Recognition of a Cupriavidus DSBA oxidoreductase by a minibinder

A cysteine, followed in the chain by a proline and a tryptophan, marked the binding site on the target, a DSBA oxidoreductase from Cupriavidus. The site also took in neighboring loops, a basic patch and a helix bearing several nonpolar side chains.

Target sequence: MTPIDIIITYDFICPWCWIGHQSLKAGIEQAGMAGRFRSQYQPYELNPDMPKPSSNRKAYRSRKFGSWERSQVLDAEVAAAGKRVGLAFNYDRILVTPNTRLAHRLMRYVLDQDAARADDLFSAVMEAYFTRGQDIGSLDVLVDIAVSIGFDAAGVREYLNGSAGETSVVAQELQAQFDGVRSVPTYRVGNQRITDGQPPQHFARVLQAAAGEVENM

The 71-residue starting binder: MFDDDDDDDDDDERQRRRRYRLLLEFYKLLRDENPPNAETEFFLFILIYFIASPMLDSDELRNFIKEILIL

Computed backbone of the complex, before any changes:
């Protein structure tokens, strides 16, 4: 039947958005509800003023947190949490902090062309940045990522070189504000809302409740 | 909680600035996508006003209107 939508509000530089995505997938499996849900991807730019081209990560993080050492403590906490859900955060390889607008525009393209590939794009961009240390603010990097999941390089490049998808990204970010989203990740399904890092068991319980609500209407 | 740790998104002031910036950007994008004539600009002004009015307080809305009229 028609799958139930899960609205995922996220940014591509948000490591907890990637970790939460893994927990969500595990929660669906734990609940025995494969195929019952469809992810909808809602952009949220944590750093809308981040310069283009990408900035030096060490310099940026050192200013933001007072020292590089403090930034490394926070990175280690993320890496430990990532490992528990099978994700590798190779922070030593991550040399830049990107503006994420272009990556969000690419997600709009994928949603328009073949929405079934949206989950693959989410994972591929996250892995490119957090595991491989690639500059996801780079047009060339994003084109290569899209090709790796089955899209045509010329079509993607033409789209990203223009202004297509920009209005859609901003409209969706405004929608998140209307919906009361104040942080990422946020997951909304029916009347249920999940924020912050939650284990798969919590996702499973919330998804079961949301599916029960739909069935009783 | 520290998602990416780059931003404190629970700060009410930061959320208000985010809404204002998004509204201004949305208006500029809509203008750029449409013919530059008086009828279209008036329609977009009315549209953006209705979108913005429930999102901004009185001072913010007044400043927003002043800013888009200069554009």
């Amino acid at each position: 039947m028609t799958p139930i939508d899960i609205i995922i509000t996220y940014d591509f530089i948000c490591p907890w958005c990637w970790i939460g995505h893994q927990s969500l997938k595990a929660g669906i499996e734990q609940a025995g509800m494969a195929g019952r849900f469809r992810s909808q991807y809602q952009p949220y730019e944590l750093n809308p003023d981040m310069p283009k081209p990408s900035s030096n990560r060490k310099a940026y993080r050192s200013r933001k947190f007072g020292s590089w050492e403090r930034s490394q403590v926070l990175d280690a906490e993320v890496a430990a949490a990532g490992k528990r859900v099978g994700l590798a955060f190779n922070y030593d390889r991550i040399l830049v902090t990107p503006n994420t607008r272009l990556a969000h525009r690419l997600m709009r393209y994928v949603l328009d062309q073949d929405a079934a590939r949206a989950d693959d794009l989410f994972s591929a961009v996250m892995e490119a940045y957090f595991t491989r240390g690639q500059d996801i603010g780079s047009l060339d990097v994003l084109v290569d990522i899209a090709v790796s999941i089955g899209f045509d390089a010329a079509g993607v490049r033409e789209y990203l070189n223009g202004s297509a998808g920009e209005t859609s990204v901003v409209a969706q970010e405004l929608q998140a504000q209307f919906d009361g989203v104040r942080s990422v990740p946020t997951y909304r399904v029916g009347n249920q809302r999940i924020t912050d890092g939650q284990p798969p068991q919590h996702f499973a319980r919330v998804l079961q409740a949301a599916a029960g609500e739909v069935e009783n209407m | 909680m520290f998602d990416d740790d780059d931003d404190d998104d629970d700060d009410d002031e930061r959320q208000r600035r985010r809404r204002y910036r998004l509204l201004l950007e949305f208006y500029k994008l809509l203008r750029d996508e449409n013919p530059p004539n008086a009828e279209t600009e008036f329609f977009l002004f009315i549209l953006i006003y209705f979108i913005a009015s429930p999102m901004l307080d009185s001072d913010e809305l007044r400043n927003f209107i002043k800013e888009i009229l200069i554009l």

All structures and effects on binding described here were computed rather than measured. Each variant was made from the best design so far, the baseline, and compared with it. Replacements always refer to the binder and were carried forward only when a variant became the baseline.

The first variant was D10E/F26L/L30S/E33H. In the binder's acidic opening loop, D10 made a backbone hydrogen bond to target R182. On its first helix, F26 lay against target T167, V170, A171 and L174, while L30 grazed T167 and E33 hydrogen-bonded to it. Predicted binding was weaker. L26 reached only target L174, and the hydrogen bonds disappeared, so several losses may have contributed.

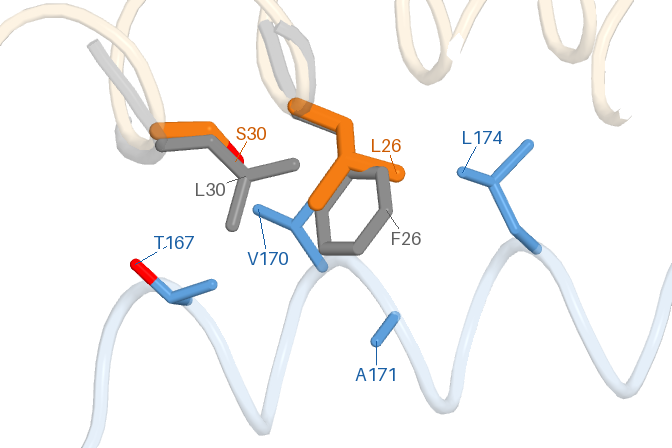
F26L and L30S beside target T167, V170, A171 and L174, with old side chains in gray, new ones in orange and target residues in blue. Each close-up shows one of several predicted models, with close polar atoms joined by dashes; some don't hold up in repeat predictions, and the text doesn't count them.

L22M/E25R altered the same helix, where L22 rested on target E173 and L174, and E25 formed a salt bridge with target R101 close to E166. The result was far weaker predicted binding, and the binder could not be placed reliably. Repulsion between the new arginine and target R101 was a plausible cause, but neither replacement was tested alone.

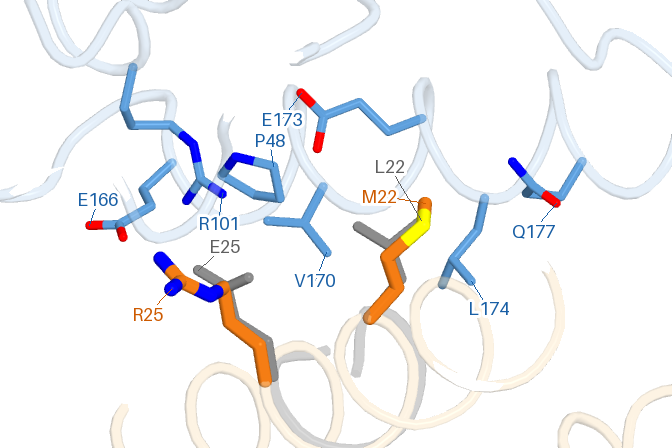
E25R and L22M with target R101, E166, E173 and L174.

In M1N/D6S/Q15V/P54I, the main contact at stake was first-helix Q15, hydrogen-bonded to target Y44, Q177 and the R182 backbone. Binder M1 and D6 had no steady partners, and P54 brushed target F178. Predicted binding hardly changed. V15 still leaned on target R182 and I54 settled against F178, suggesting that the glutamine's hydrogen bonds were dispensable or their loss was offset.

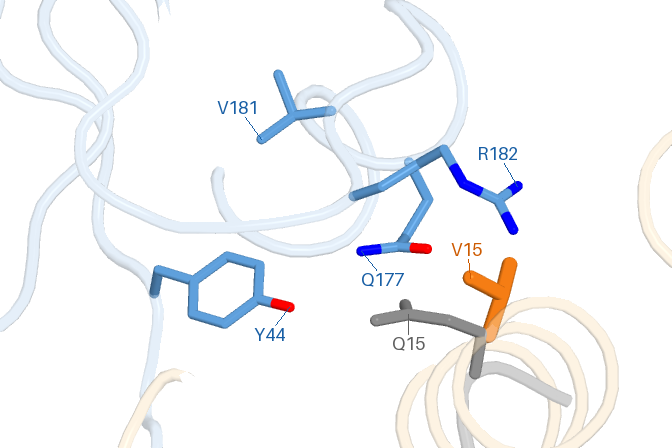
Q15V among target Y44, Q177, V181 and R182.

D8Y/M55L replaced a loop aspartate that made no lasting contact and a second-helix methionine lying on target L174 and F178. Predicted binding was stronger, and this variant became the baseline. Y8 nestled against target C14, P15, W16, L46 and V184, forming a backbone-to-backbone hydrogen bond with V184, while L55 met target Q177 and F178. Covering the nonpolar cysteine patch with a ring probably helped, although L55 may have shared the credit.

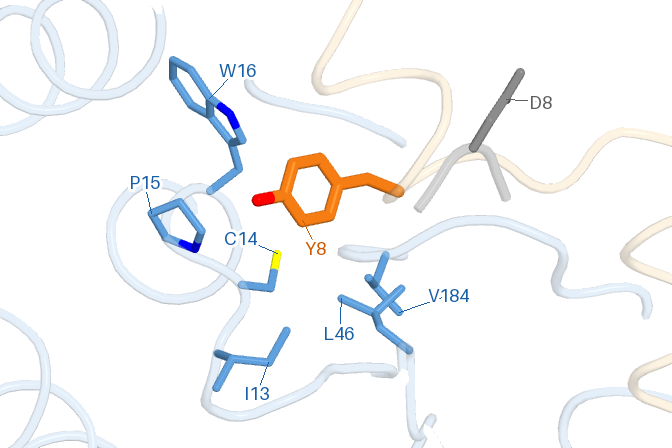
D8Y near target C14, P15, W16, L46 and V184, with the old binder laid onto the new pose.

Y8F/F26L/F50E/E60D removed that tyrosine's hydroxyl, exchanged the ring lying on the target helix, and altered two positions outside the interface. Predicted binding stayed about level. F8 kept most of the tyrosine's packing and its backbone hydrogen bond, so the hydroxyl seemed unnecessary here. L26 reached target V170 as well as L174, perhaps enough to stand in for phenylalanine.

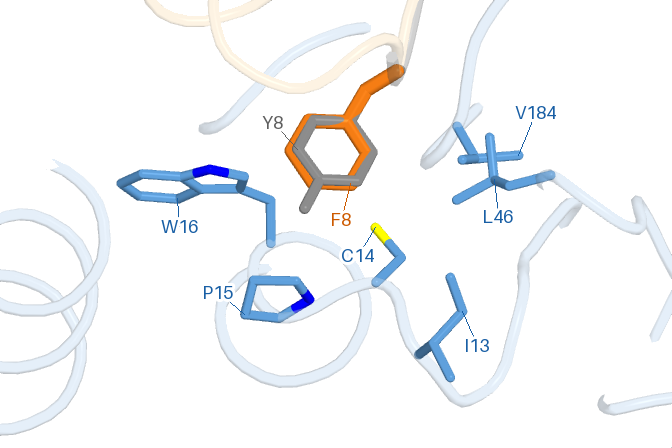
Y8F beside target C14, P15, W16, L46 and V184.

Y8V/L29Y changed the ring on the cysteine patch and a first-helix leucine touching target E166 and V170. This pair weakened predicted binding. V8 only skimmed target L46, S183 and V184, whereas Y29 gained a hydrogen bond to target E166. The likeliest explanation was that valine was too short to cover the patch.

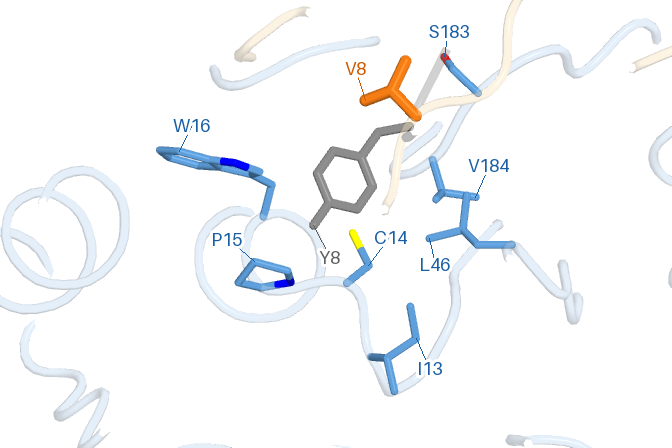
Y8V with target C14, W16, L46, S183 and V184.

Next came D7E/Q15V/I51M/L69R. Loop residue D7 had a salt bridge to target K64, Q15 hydrogen-bonded to target Y44, Q177 and the V181 backbone, and second-helix I51 touched target F178. L69, on the third helix, had no steady partner. Binding was predicted to be stronger, and all four replacements entered the baseline. E7 paired with both R61 and K64 of the target and lay against F65, while V15 and M51 contacted target R182 and F178, respectively. Glutamate's extra reach may have suited the basic patch, though its effect was not isolated.

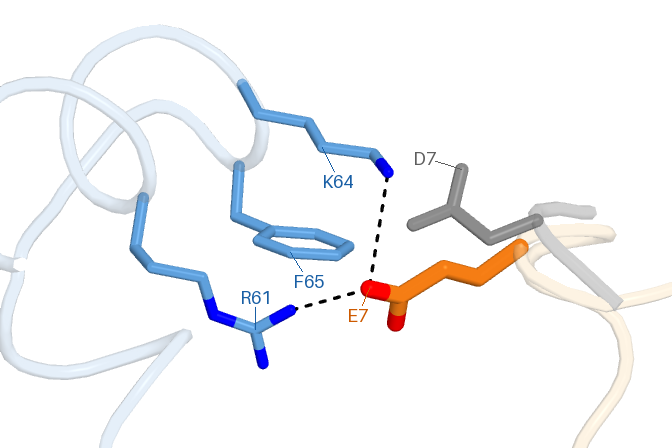
D7E facing target R61, K64 and F65.

D5P/D9G removed two loop carboxylates, with D5 grazing target F65 and D9 resting on target S183. There was little difference in predicted binding. P5 made no steady contact and G9 only faint ones, suggesting that neither aspartate contributed much.

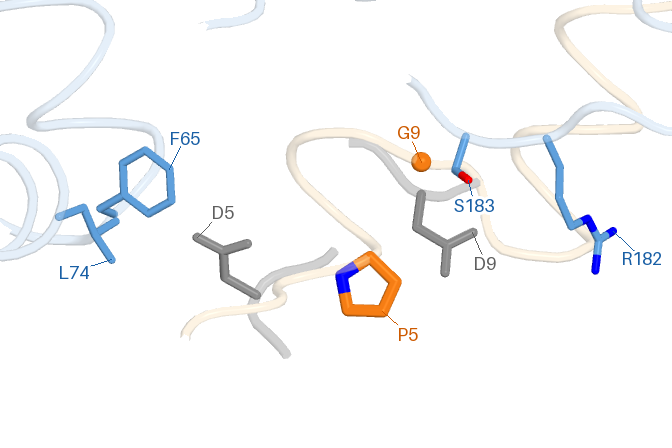
D9G and D5P with target F65, L74, R182 and S183.

F26Y/P36K added a hydroxyl to the ring on the target helix and replaced a loop proline outside the interface. Predicted binding came out weaker. Y26 touched the same target residues as phenylalanine and K36 found no partner, so these contacts did not explain the loss.

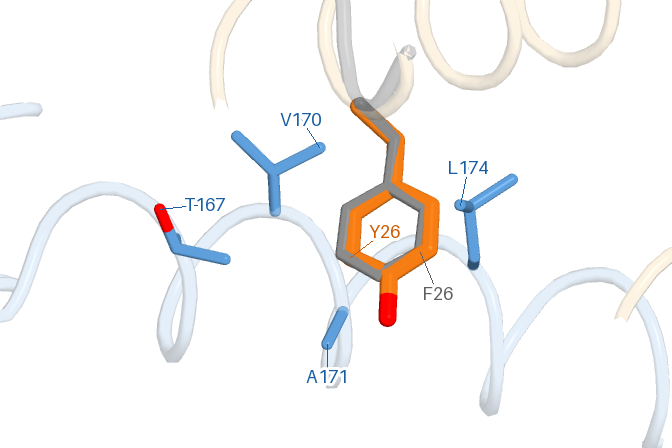
F26Y against target T167, V170, A171 and L174.

N34L/A38P involved a connecting loop and the second helix, at positions without steady target contact. Predicted binding was essentially unchanged, probably because the new residues also stayed out of the interface.

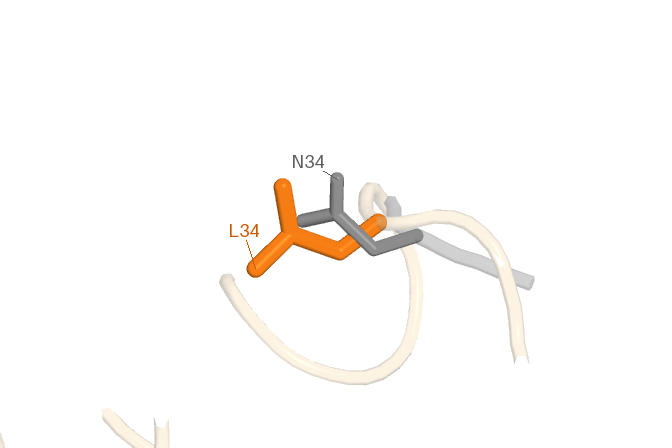
N34L, with no target residue near enough to be drawn.

In M1Q/F2M/R21I/F26P, M1 had touched target W16, F2 had no steady partner, R21 lay on target P48, and F26 covered the target helix. Predicted binding became far weaker. Q1 and I21 preserved the old packing, but P26 reached only target V170, and binder L29, E33 and M51 also lost contacts. Proline lacks the amide hydrogen a helix relies on, so it may have distorted the first helix as well as removing the ring.

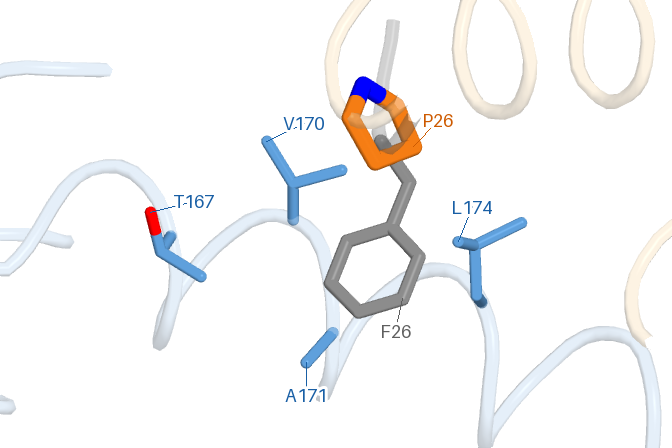
F26P opposite target T167, V170, A171 and L174.

Y8F/V15Q changed the ring on the cysteine patch and restored glutamine where valine leaned on target R182. Weaker predicted binding followed. Q15 regained hydrogen bonds, but F8 shifted to target S183 and V184 and lost its backbone hydrogen bond, and E7 left target F65. Since phenylalanine had occupied the patch in an earlier variant, a loop rearrangement in this combination seemed likelier than a strict need for the hydroxyl.

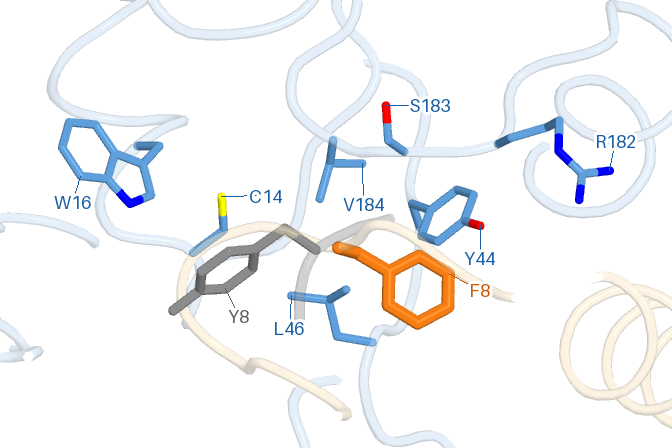
Y8F with target C14, W16, L46, S183 and V184.

F26Y/I46D again modified the ring on the target helix, now with a second-helix position that had no steady target contact. Predicted binding held about even. Y26 retained the ring's contacts and D46 added none. Tyrosine could therefore be tolerated, hinting that the earlier loss involved P36K or that particular pairing.

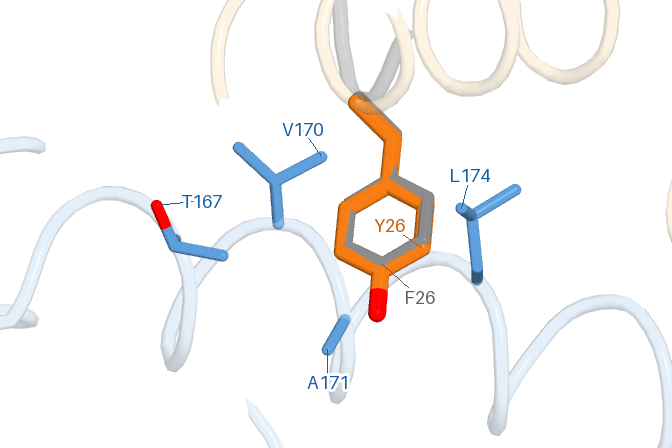
F26Y alongside target T167, V170, A171 and L174.

F2W/D9Q/L29H/E33D replaced the unengaged F2, D9 on target S183, L29 on target E166 and V170, and E33, hydrogen-bonded to target T167. No clear change in predicted binding resulted. Q9 and D33 preserved the old interactions and H29 lay on target E166 and T167, which apparently sufficed.

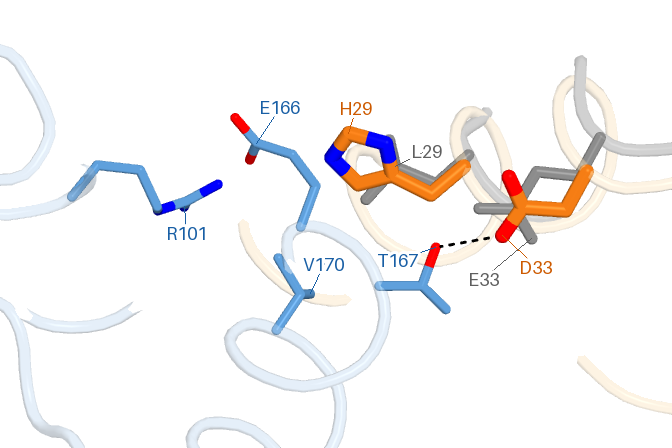
L29H and E33D near target E166, T167 and V170.

M1G/D9G stripped away loop side chains that rested on target W16 and S183. Predicted binding was much the same. Both glycines made only glancing contact, so the original packing was probably peripheral.

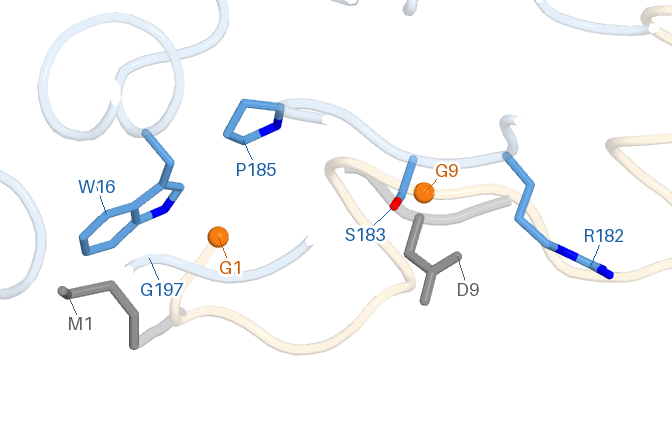
M1G and D9G near target W16, R182, S183 and G197, with the old binder laid onto the new pose.

F2E/D12L/L23A/L29M changed the unengaged F2 and three first-helix residues. D12 had a salt bridge to target R182, L23 touched target L174, and L29 touched target E166 and V170. Binding was predicted to be far weaker. L12 and A23 scarcely reached the former partners, while M29 kept its packing and added target T167. Loss of the salt bridge, of the nonpolar contact at position 23, or of both was the likely cause.

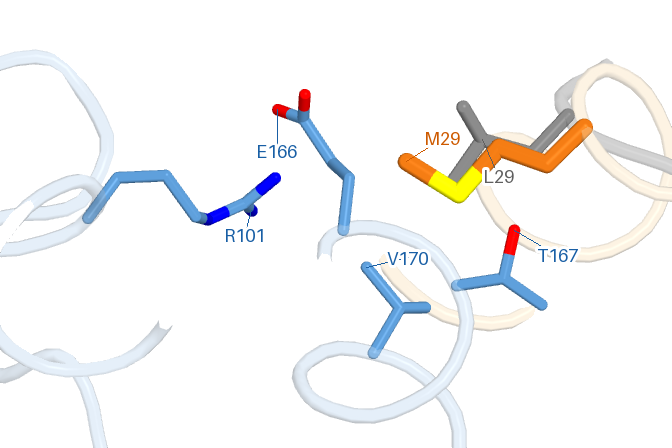
L29M with target R101, E166, T167 and V170.

The best design overall carried D7E/D8Y/Q15V/I51M/M55L/L69R. Its predicted binding was stronger than that of the starting binder, and its interface was modelled with confidence.

Final sequence: MFDDDDEYDDDDERVRRRRYRLLLEFYKLLRDENPPNAETEFFLFILIYFMASPLLDSDELRNFIKEIRIL

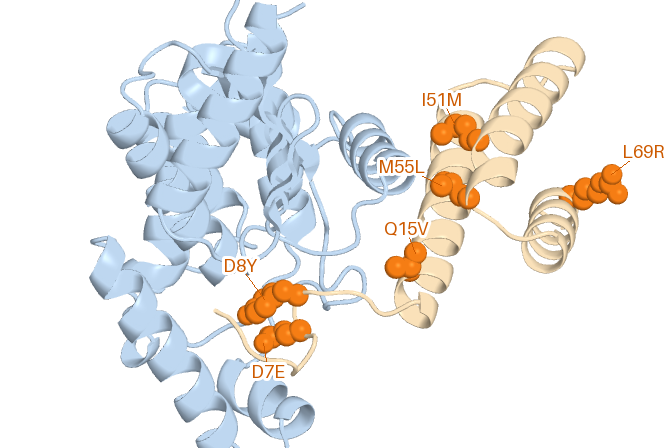
The final complex, with the target in pale blue, the binder in pale orange and side chains that differ from the start as orange spheres.

In the binder's opening loop, the predictions favored an aromatic ring at position 8, most consistently tyrosine, over target C14, P15, W16 and L46, and a glutamate at 7 reaching target R61 and K64. Along the first helix, they favored acids at 12 and 25 opposite target R182 and R101, with leucines at 22 and 23 and phenylalanine at 26 covering the surface around target V170 and L174. Binder V15 against target R182, the unvaried R18 against target Y44, and nonpolar residues at 51, 54 and 55 around target F178 completed the main contacts. Positions 1, 5 and 9 tolerated change. Because replacements always came in groups, these preferences remained inferences, but the predictions argued against a small residue at 8, proline at 26, a positive charge at 25, and giving up the acid at 12 together with the leucine at 23.